Antibody Fv recognition of a Spo0A C-terminal domain-containing protein

Target, the sporulation initiation factor Spo0A C-terminal domain-containing protein of Evtepia sp. (possibly one domain of it): MGDRAEQMLRQWGVPPNYVGYAYLLDAADLFRQGVAPSPQLFETIAQRHGKRGFQVRKGMANVAKYLRTTAMGQAWRREQGRLLSHWDVIFLLWGAVGKGQP

Starting Fv, numbered sequentially along each chain: VH: EVKLLESGGGLVQPGGSQKLSCAASGFLFFLYSMSWVRQAPGKGLEWIGEINVVDGETNYTPSLKDKFIISRDNAKNTLYLQMSKVRSEDTALYYCAREYMQALHYWGQGTTLTVSS VL: DIVMTQAAFSNPVTLGTSASISCRSSKSVMDKSGINFLYWYLQKPGQSPQLLIYQDLPDLSGVPDRFSSSGSGTDFTLRISRVEAEDVGVYYCAQGFQYPYTFGGGTKLEIK

The two are predicted to dock like this:
Amino acid sequence: MGDRAEQMLRQWGVPPNYVGYAYLLDAADLFRQGVAPSPQLFETIAQRHGKRGFQVRKGMANVAKYLRTTAMGQAWRREQGRLLSHWDVIFLLWGAVGKGQP
Amino acid sequence: EVKLLESGGGLVQPGGSQKLSCAASGFLFFLYSMSWVRQAPGKGLEWIGEINVVDGETNYTPSLKDKFIISRDNAKNTLYLQMSKVRSEDTALYYCAREYMQALHYWGQGTTLTVSS
Amino acid sequence: DIVMTQAAFSNPVTLGTSASISCRSSKSVMDKSGINFLYWYLQKPGQSPQLLIYQDLPDLSGVPDRFSSSGSGTDFTLRISRVEAEDVGVYYCAQGFQYPYTFGGGTKLEIK
């Protein structure tokens, strides 16, 4: 758990008690295995939790909603001209994990 | 507005050292991994390497890793390229680039390093 | 290293017609979920390169829809419909599948 994904989520200030926190860590595991983000990501993670893909997506969307209230999310809005979405969070996390880190 | 401004180029003698800087503004620098890319006169693009946003791990084009050191200072929003033992073939326009979706999303204007013969 | 190969020149094109630029990689750049880590960059005369297309990923660049990229694995094509004068420049394909990241040699698009 000392991996890049958890370190990054903590640096962003994502509360660990959000269900989306765990889903994002699962996403990072897939990224380390060389899987790029796609809509299939949600169903893949959902199967691990006995959930449906839309529940996983919603969990991640709630993380993005929380982050919009932080300095990170406000700066994102200013920089990009739009609100931080769950896809933005996913892509930022994917970039942080990088290529195939053990 | 995202801006990347490279500096520190100029004329350097063979065997010399040089440090290039890339000043970032208009975005949260600490969210992004960063790359350096160079372009020799009349030639194509060559990826030099990157530095990871989280732990500062660097990855280089293998033929360049003994000559170049990439570093960053998040407090100053600045990316660096330290070059050593430069040769005439290192003459190029050097760009920094911000990574997003594992692509080089935004590029600076570049700074020219000229290694005199 | 994955070698990306492009012809140095395309045939000159008439404004308003279509152009195609080919790119071949020496190894597959497709991940196990079917996503190709293939990118196109445009360098206009006197300018820095700019990201043009992420082939299989969401388009964050805002590029006009007359640009499209297709292909899979090792063979890719950038298609430019209704070529305009501002499309002049050098088009680089690139892979982000494995280190080191590599570019093709660039294909120069010229207008008749």

All structures and binding outcomes were computed, and none was tested by experiment.

1. The VH Leu31→Val/Val54→Gly/Asp55→Asn/Tyr100→Phe mutant was assessed; the predicted verdict was strongly detrimental. No reliable binding mode emerged. In the starting design, VH Leu31 had rested against target Trp12, Met72 and Leu92, and VH Val54 against target Arg4, Gln7, Met8 and Ala96. VH Asp55 had formed a salt bridge with target Arg4, and VH Tyr100 a hydrogen bond with target Asp88. Removing nonpolar bulk, a charge and a hydroxyl together probably weakened several anchors, and the starting sequence remained the working design.

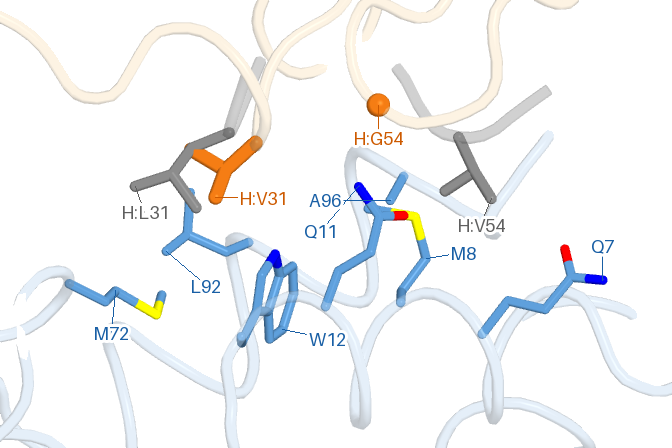
VH Leu31→Val/Val54→Gly near target Met8, Trp12, Met72 and Ala96, with old side chains in gray, new ones in orange and target residues in blue. Here and below, any dashes link polar atoms that lie close in one sampled model; only those that persist from model to model count as bonds in the text.

2. For the VH Leu28→Ile/VL Gly96→Ser mutant, predicted affinity declined. In CDR-H1, Ile28 kept the leucine's contacts with target Met72 and Ala75 and added a backbone hydrogen bond to target Glu79. In CDR-L3, however, Ser96 lacked the glycine's backbone bond to target Lys99, and CDR-H2 loosened around target Arg4 and Ala96. These losses may have outweighed the gain, and the pair was dropped.

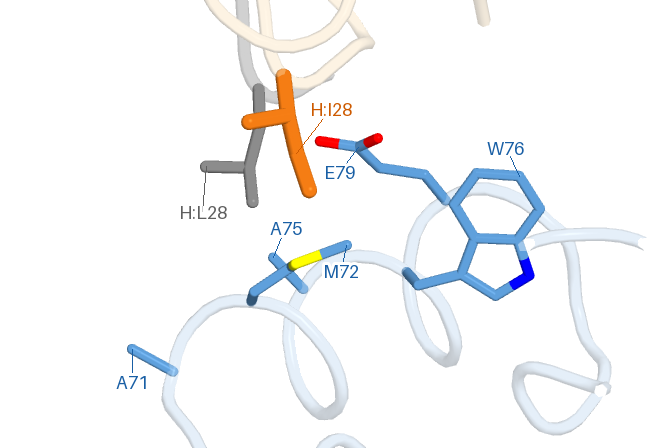
VH Leu28→Ile beside target Met72, Ala75 and Glu79.

3. Mutant VL Ser33→Asn/Leu57→Tyr showed enhanced binding in the prediction. In CDR-L2, Leu57 had reached only target Trp94, whereas the tyrosine lay against target Pro37, Phe91 and Trp94 and hydrogen-bonded to the Pro37 backbone. VL Leu60 also replaced VL Pro58 against target Phe91. Asn33, like the serine, merely grazed the target, so a broad ring meeting an aromatic patch was the likelier source of the gain. Both mutations entered the working design.

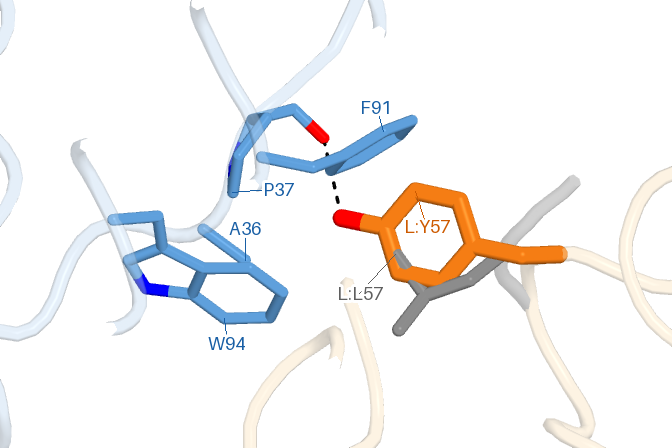
VL Leu57→Tyr beside target Pro37, Phe91 and Trp94.

4. For VL Tyr99→Phe, the computed verdict was neutral. Without its hydroxyl, this CDR-L3 ring still met target Lys99 but left target Gln101. Target Lys99 exchanged hydrogen bonds with VH Gln102 and VL Gly96 for salt bridges with VH Glu50 and Glu99. The flexible lysine seemed to have found equivalent partners, and the tyrosine was retained.

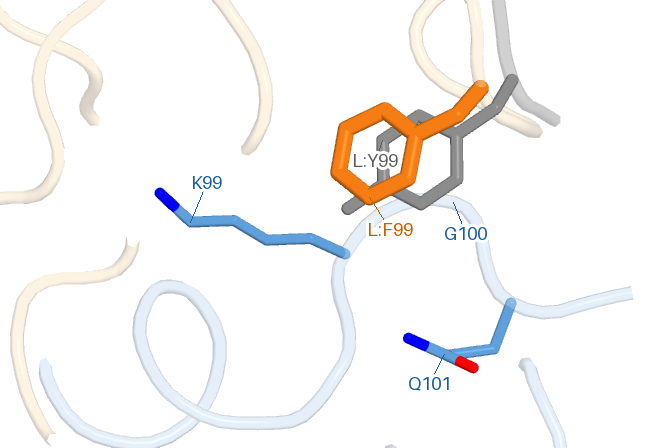
VL Tyr99→Phe near target Lys99 and Gln101.

5. The predicted effect of VL Tyr57→Asn on binding was severely detrimental. The small amide only brushed target Trp94, giving up the tyrosine's contacts with target Pro37 and Phe91 and its hydrogen bond. The Fv shifted on the target, and VH Leu28 moved from target Met72 to Trp76. This single mutation suggested that a large nonpolar surface at VL 57 helped to position the whole antibody. Tyr57 stayed.

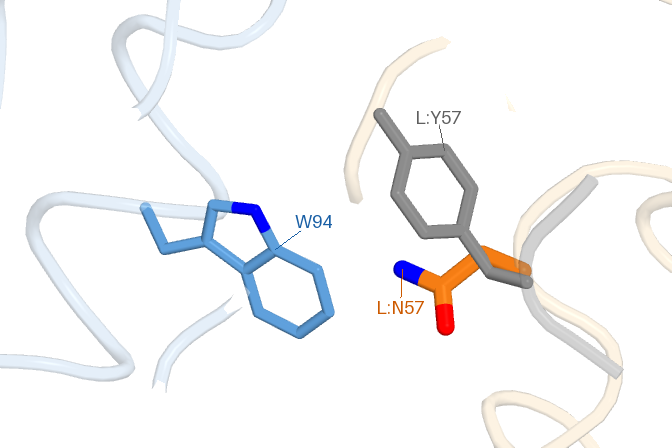
VL Tyr57→Asn near target Trp94, with the old binder superimposed on the new pose.

6. The VH Gln102→Phe mutant was assessed; the predicted verdict was beneficial. The CDR-H3 glutamine had hydrogen-bonded to target Lys99 and the target Trp94 backbone. Phenylalanine gave up those bonds but spread across target Trp94, Gly95, Gly98 and Lys99, while CDR-L1 rearranged to bond with the backbone of target Gln33 and Gly34. Glycines leave a surface open to a flat ring, and covering it was probably worth more than polar bonds that compete with water. The mutation joined the working design.

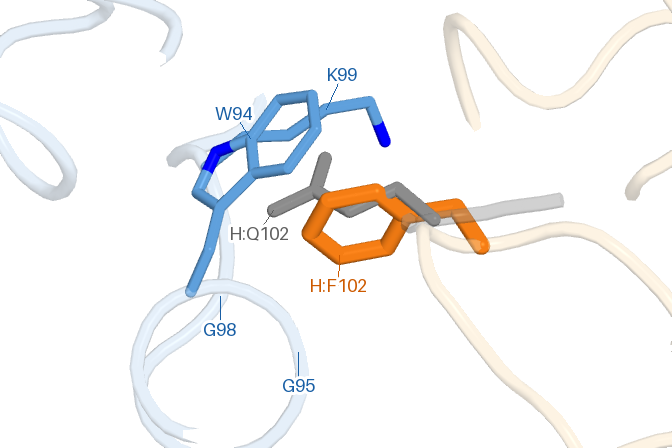
VH Gln102→Phe beside target Trp94, Gly95, Gly98 and Lys99.

7. For the VH Met101→Leu mutant, predicted affinity held steady. Both CDR-H3 side chains lay against target Phe91 and Trp94, which suggested that these rings needed a nonpolar partner of moderate size and had no special use for sulfur. The working design kept methionine.

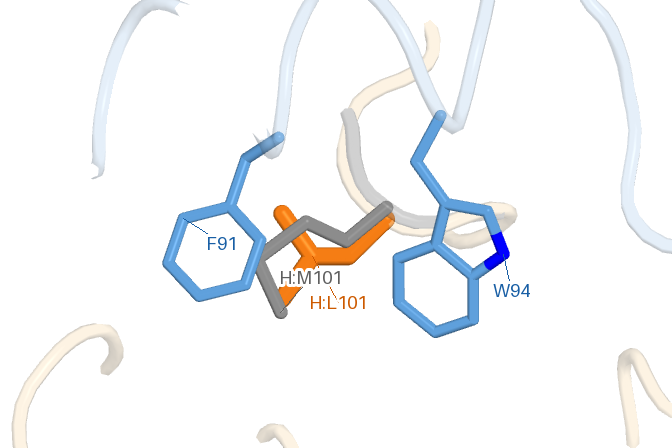
VH Met101→Leu beside target Phe91 and Trp94.

8. Mutant VH Leu28→Met/VL Asp31→Glu/Asn33→Ala/Tyr99→Ile preserved binding in the prediction. VH Met28 extended the leucine's contacts to target Ala71, and VL Glu31 remained as peripheral as the aspartate. VL Ala33 lost a hydrogen bond to the target Gly34 backbone, and VL Ile99 lost touch with target Gln101. Either these edge contacts mattered little or gains offset losses. None of the mutations was adopted.

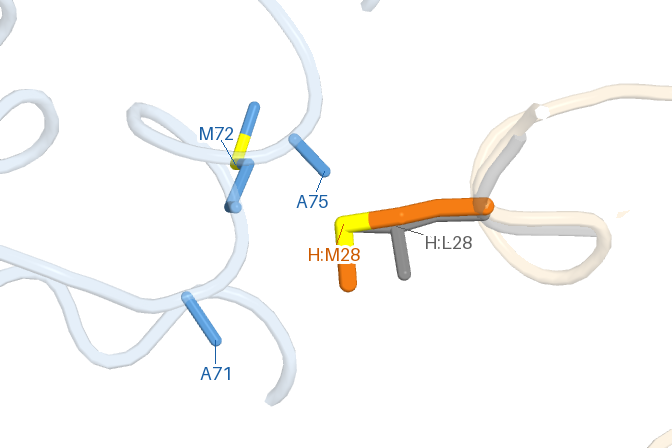
VH Leu28→Met beside target Ala71, Met72 and Ala75.

9. For VH Gly26→Glu, the computed verdict was neutral. The CDR-H1 glycine had only skimmed target Glu79, and the glutamate made no lasting contact. The added charge presumably stayed in solvent, clear of the target's acid. The working design was unchanged.

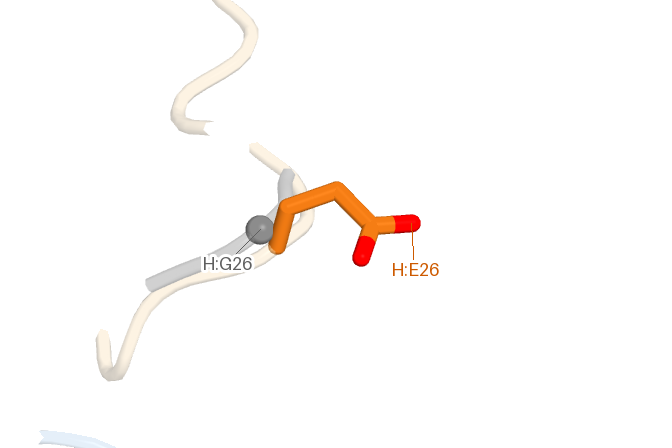
VH Gly26→Glu, with no target residue close enough to be drawn.

10. The predicted effect of VH Tyr32→Phe/Arg98→Gln/VL Gly96→Pro/Phe97→Met was strongly detrimental. VH Phe32 still met target Leu92, and VL Pro96 kept the backbone bond to target Lys99. Neutral VH Gln98, however, forfeited the arginine's salt bridge with target Glu79. VL Met97 lost the contact with target Pro102 and a backbone bond to target Lys99. The broken ion pair was a plausible cause, though it was not tested alone, and the set was discarded.

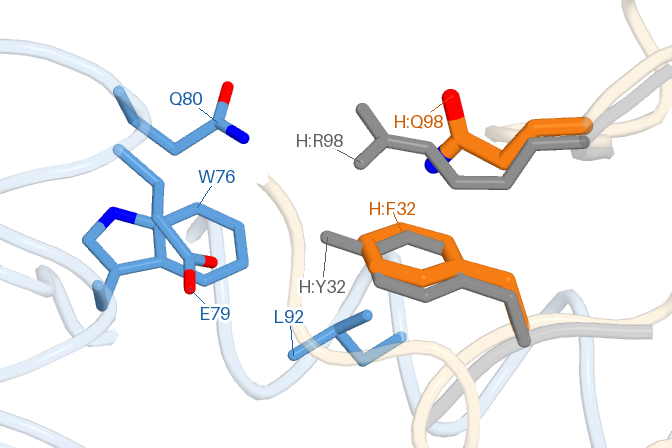
VH Tyr32→Phe/Arg98→Gln near target Trp76, Glu79 and Leu92.

11. The VH Leu31→Val/Asn52→Glu/Val53→Ala/VL Ile35→Leu mutant was assessed; the predicted verdict was highly detrimental. The complex could not be modelled with confidence. VH Leu31 and Val53 had covered target Met8, Trp12, Met72, Leu92 and Ala96, VH Asn52 had hydrogen-bonded to the target Ala96 backbone, and VL Ile35 had touched target Ala36. Shorter side chains may have underfilled the hydrophobic patch, and a carboxylate cannot replace an amide as a hydrogen-bond donor. Mutant 1 shared VH Val31, which made it a suspect without isolating it. The working design stood.

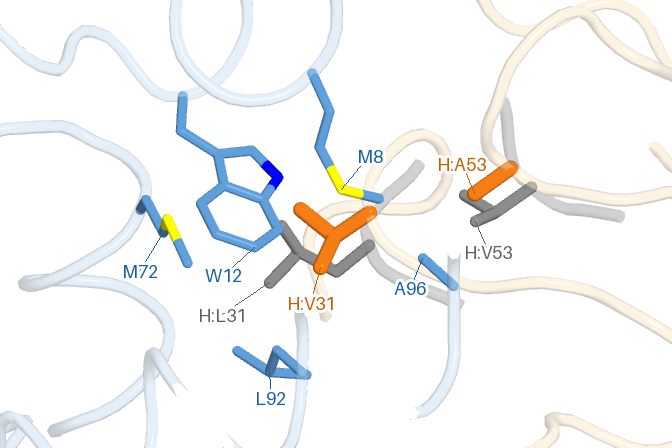
VH Leu31→Val/Val53→Ala near target Met8, Trp12, Met72, Leu92 and Ala96.

12. For the VH Gly26→Pro/Asp55→Ser/Tyr100→Val/VL Phe97→Val mutant, predicted affinity declined sharply. In CDR-H3, Tyr100 had lain against target Trp76, Phe91 and Leu92, and the much shorter valine held none of them. VH Ser55 reduced the salt bridge with target Arg4 to a hydrogen bond, VL Val97 left target Pro102, and VH Pro26 made no stable contact. Loss of the central ring and the ion pair seemed the likeliest causes. The mutations were not kept.

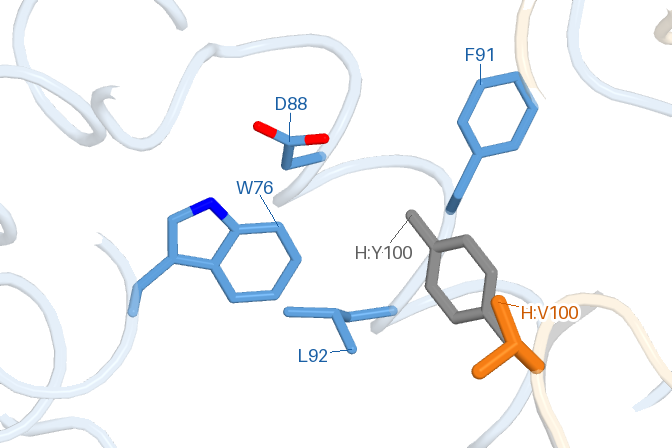
VH Tyr100→Val near target Trp76, Asp88, Phe91 and Leu92.

13. Mutant VH Phe30→Ser/Met101→Ile/VL Asp31→Ala/Phe37→Leu showed enhanced binding in the prediction. VH Ile101 still met target Phe91 and Trp94, and VL Leu37 still met target Trp94 and Lys99. VH Ser30 gave up a contact with target Gln11, while VL Ala31 remained marginal. Nearby, VL Lys32 and Asn33 made new contacts along target Gln33 to Val35. A better-seated CDR-L1 was one possibility, but the contacts did not clearly explain the gain. All four mutations passed into the working design.

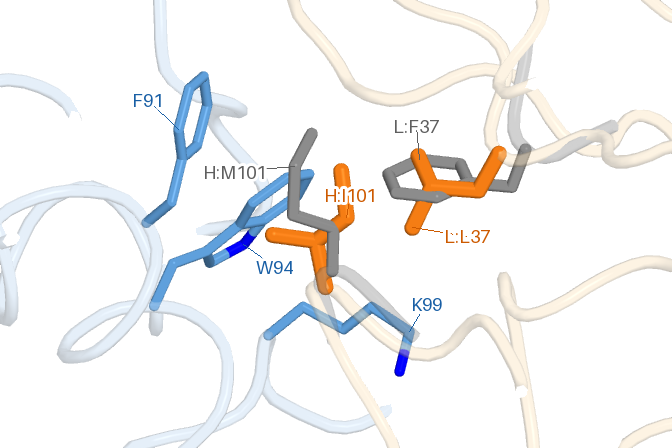
VL Phe37→Leu/VH Met101→Ile beside target Phe91, Trp94 and Lys99.

14. For VL Ile35→Val/Leu60→Ala/Gly96→Ser/Phe97→Leu, the computed verdict was neutral. Val35 still touched target Ala36, while Ala60 and Leu97 lost their predecessors' contacts with target Phe91 and Pro102, respectively, at little apparent cost. Ser96 kept the backbone bond to target Lys99, so the loss of that bond in mutant 2 was not inevitable with serine. The working design did not change.

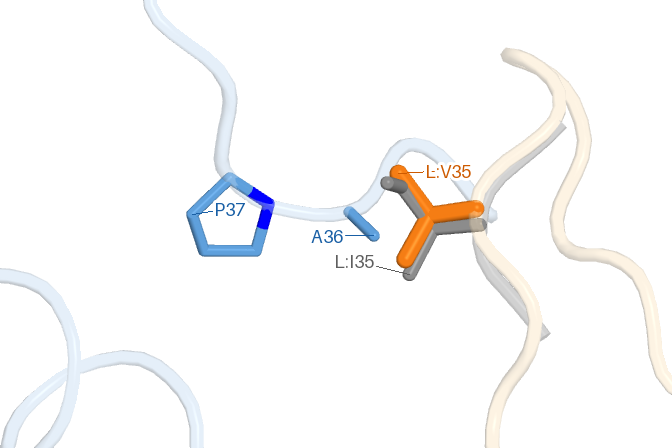
VL Ile35→Val near target Ala36 and Pro37.

15. The predicted effect of VL Tyr99→His on binding was neutral. In this background neither ring engaged the target persistently. Together with the earlier phenylalanine and isoleucine, the result suggested a permissive position at the rim of the interface. Tyrosine was retained.

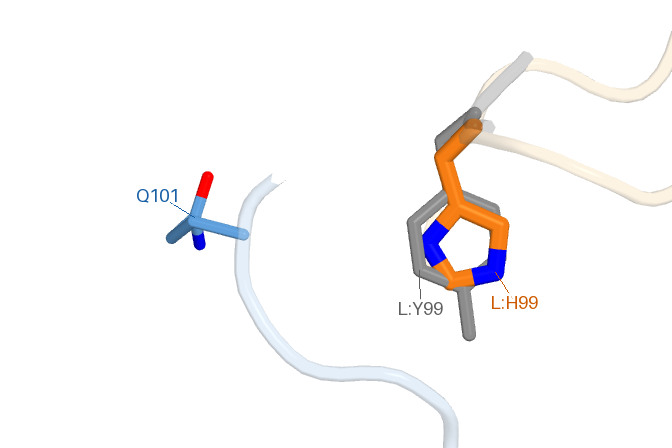
VL Tyr99→His near target Gln101.

16. The VH Leu31→Phe/Tyr32→Arg/Phe102→Gln/VL Phe97→Tyr mutant was assessed; the predicted verdict was detrimental. VH Phe31 and Arg32 kept their predecessors' partners, although the arginine put a charge beside nonpolar target Leu92. VL Tyr97 moved from target Pro102 to Gln101. VH Gln102 hydrogen-bonded to the backbone of target Trp94 and Gly98 but no longer covered Gly95. Since it reversed the gain isolated in mutant 6, it probably contributed to the decline despite the added polar bonds. The set was dropped.

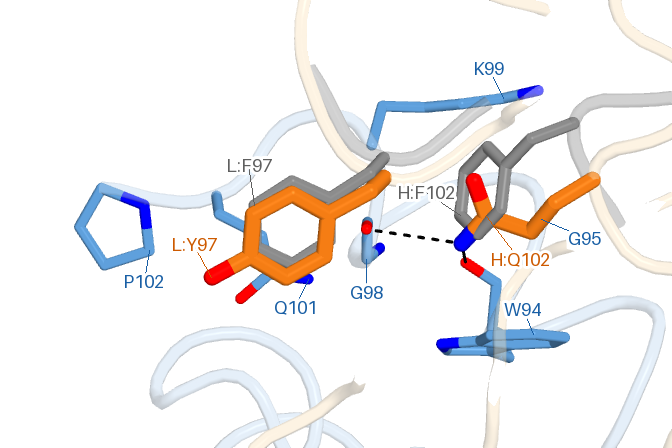
VH Phe102→Gln/VL Phe97→Tyr near target Trp94, Gly95, Gly98, Lys99, Gln101 and Pro102.

17. For the VH Gly26→Pro mutant, predicted affinity held steady. Only the glycine's glancing contact with target Glu79 disappeared. The loop seemed to tolerate a rigid residue here, which pointed to the other mutations as the cause of the fall in mutant 12. Glycine stayed.

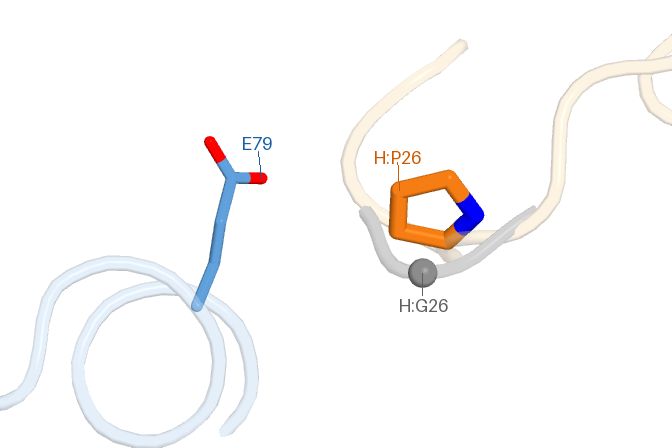
VH Gly26→Pro near target Glu79.

18. Mutant VH Leu31→Ile/VL Tyr57→Phe preserved binding in the prediction. VH Ile31 kept target Met72 and exchanged target Trp12 for Leu92. VL Phe57 lost the contact and hydrogen bond with target Pro37 but remained against Phe91 and Trp94. Set beside the asparagine of mutant 5, this implied that the ring mattered more than its hydroxyl. Neither mutation was adopted.

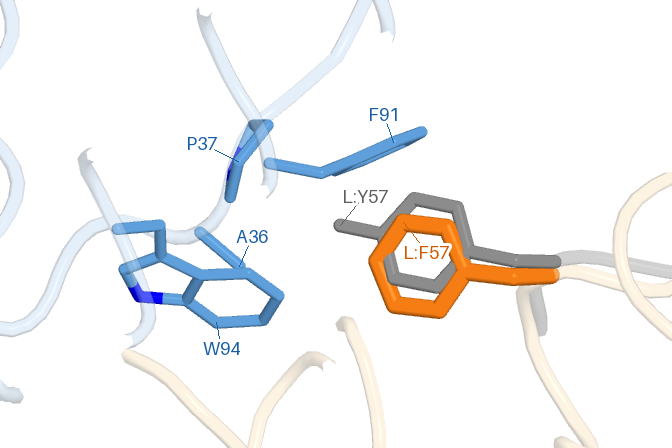
VL Tyr57→Phe beside target Pro37, Phe91 and Trp94.

The best design overall was mutant 13, which carried VH Phe30→Ser/Met101→Ile/Gln102→Phe and VL Asp31→Ala/Ser33→Asn/Phe37→Leu/Leu57→Tyr. Its interface was modelled with confidence, and its predicted binding was far better than that of the starting Fv.

Final sequence: VH: EVKLLESGGGLVQPGGSQKLSCAASGFLFSLYSMSWVRQAPGKGLEWIGEINVVDGETNYTPSLKDKFIISRDNAKNTLYLQMSKVRSEDTALYYCAREYIFALHYWGQGTTLTVSS VL: DIVMTQAAFSNPVTLGTSASISCRSSKSVMAKNGINLLYWYLQKPGQSPQLLIYQDYPDLSGVPDRFSSSGSGTDFTLRISRVEAEDVGVYYCAQGFQYPYTFGGGTKLEIK

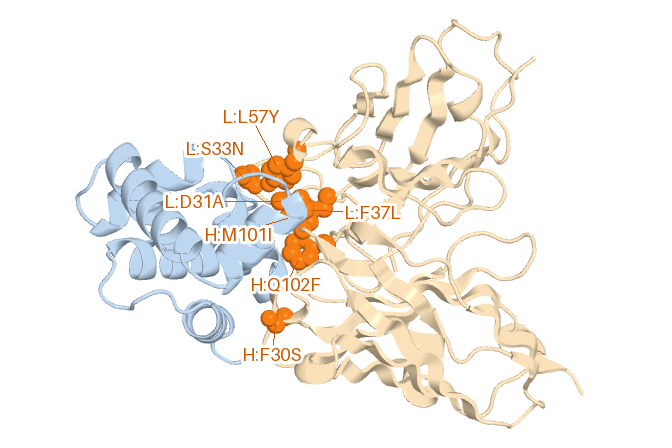
The final complex, with the target in pale blue, the binder in pale orange and side chains that differ from the start as orange spheres.

Above all, the predictions favored nonpolar coverage of the target helix bearing Phe91, Leu92, Trp94 and Gly95. Single mutations supported an aromatic ring at VL 57, against target Phe91 and Trp94, and phenylalanine at VH 102, over target Gly95 and Gly98. VH 101 accepted methionine, leucine or isoleucine. Combined mutants suggested keeping tyrosine at VH 100, leucine or isoleucine at VH 31, and valines at VH 53 and 54.

Around this core, the favored designs kept complementary charges, with VH Asp55 and Glu57 facing target Arg4 and VH Arg98 facing target Glu79. They also kept VH Asn52 bonded to the target Ala96 backbone. VH 26 and VL 99 tolerated varied side chains but offered no predicted gain.

The changes to avoid, on these predictions, were replacing the rings at VL 57 or VH 102 with polar amides and, less certainly because they came in groups, shortening the central hydrophobic side chains or neutralizing the salt bridges.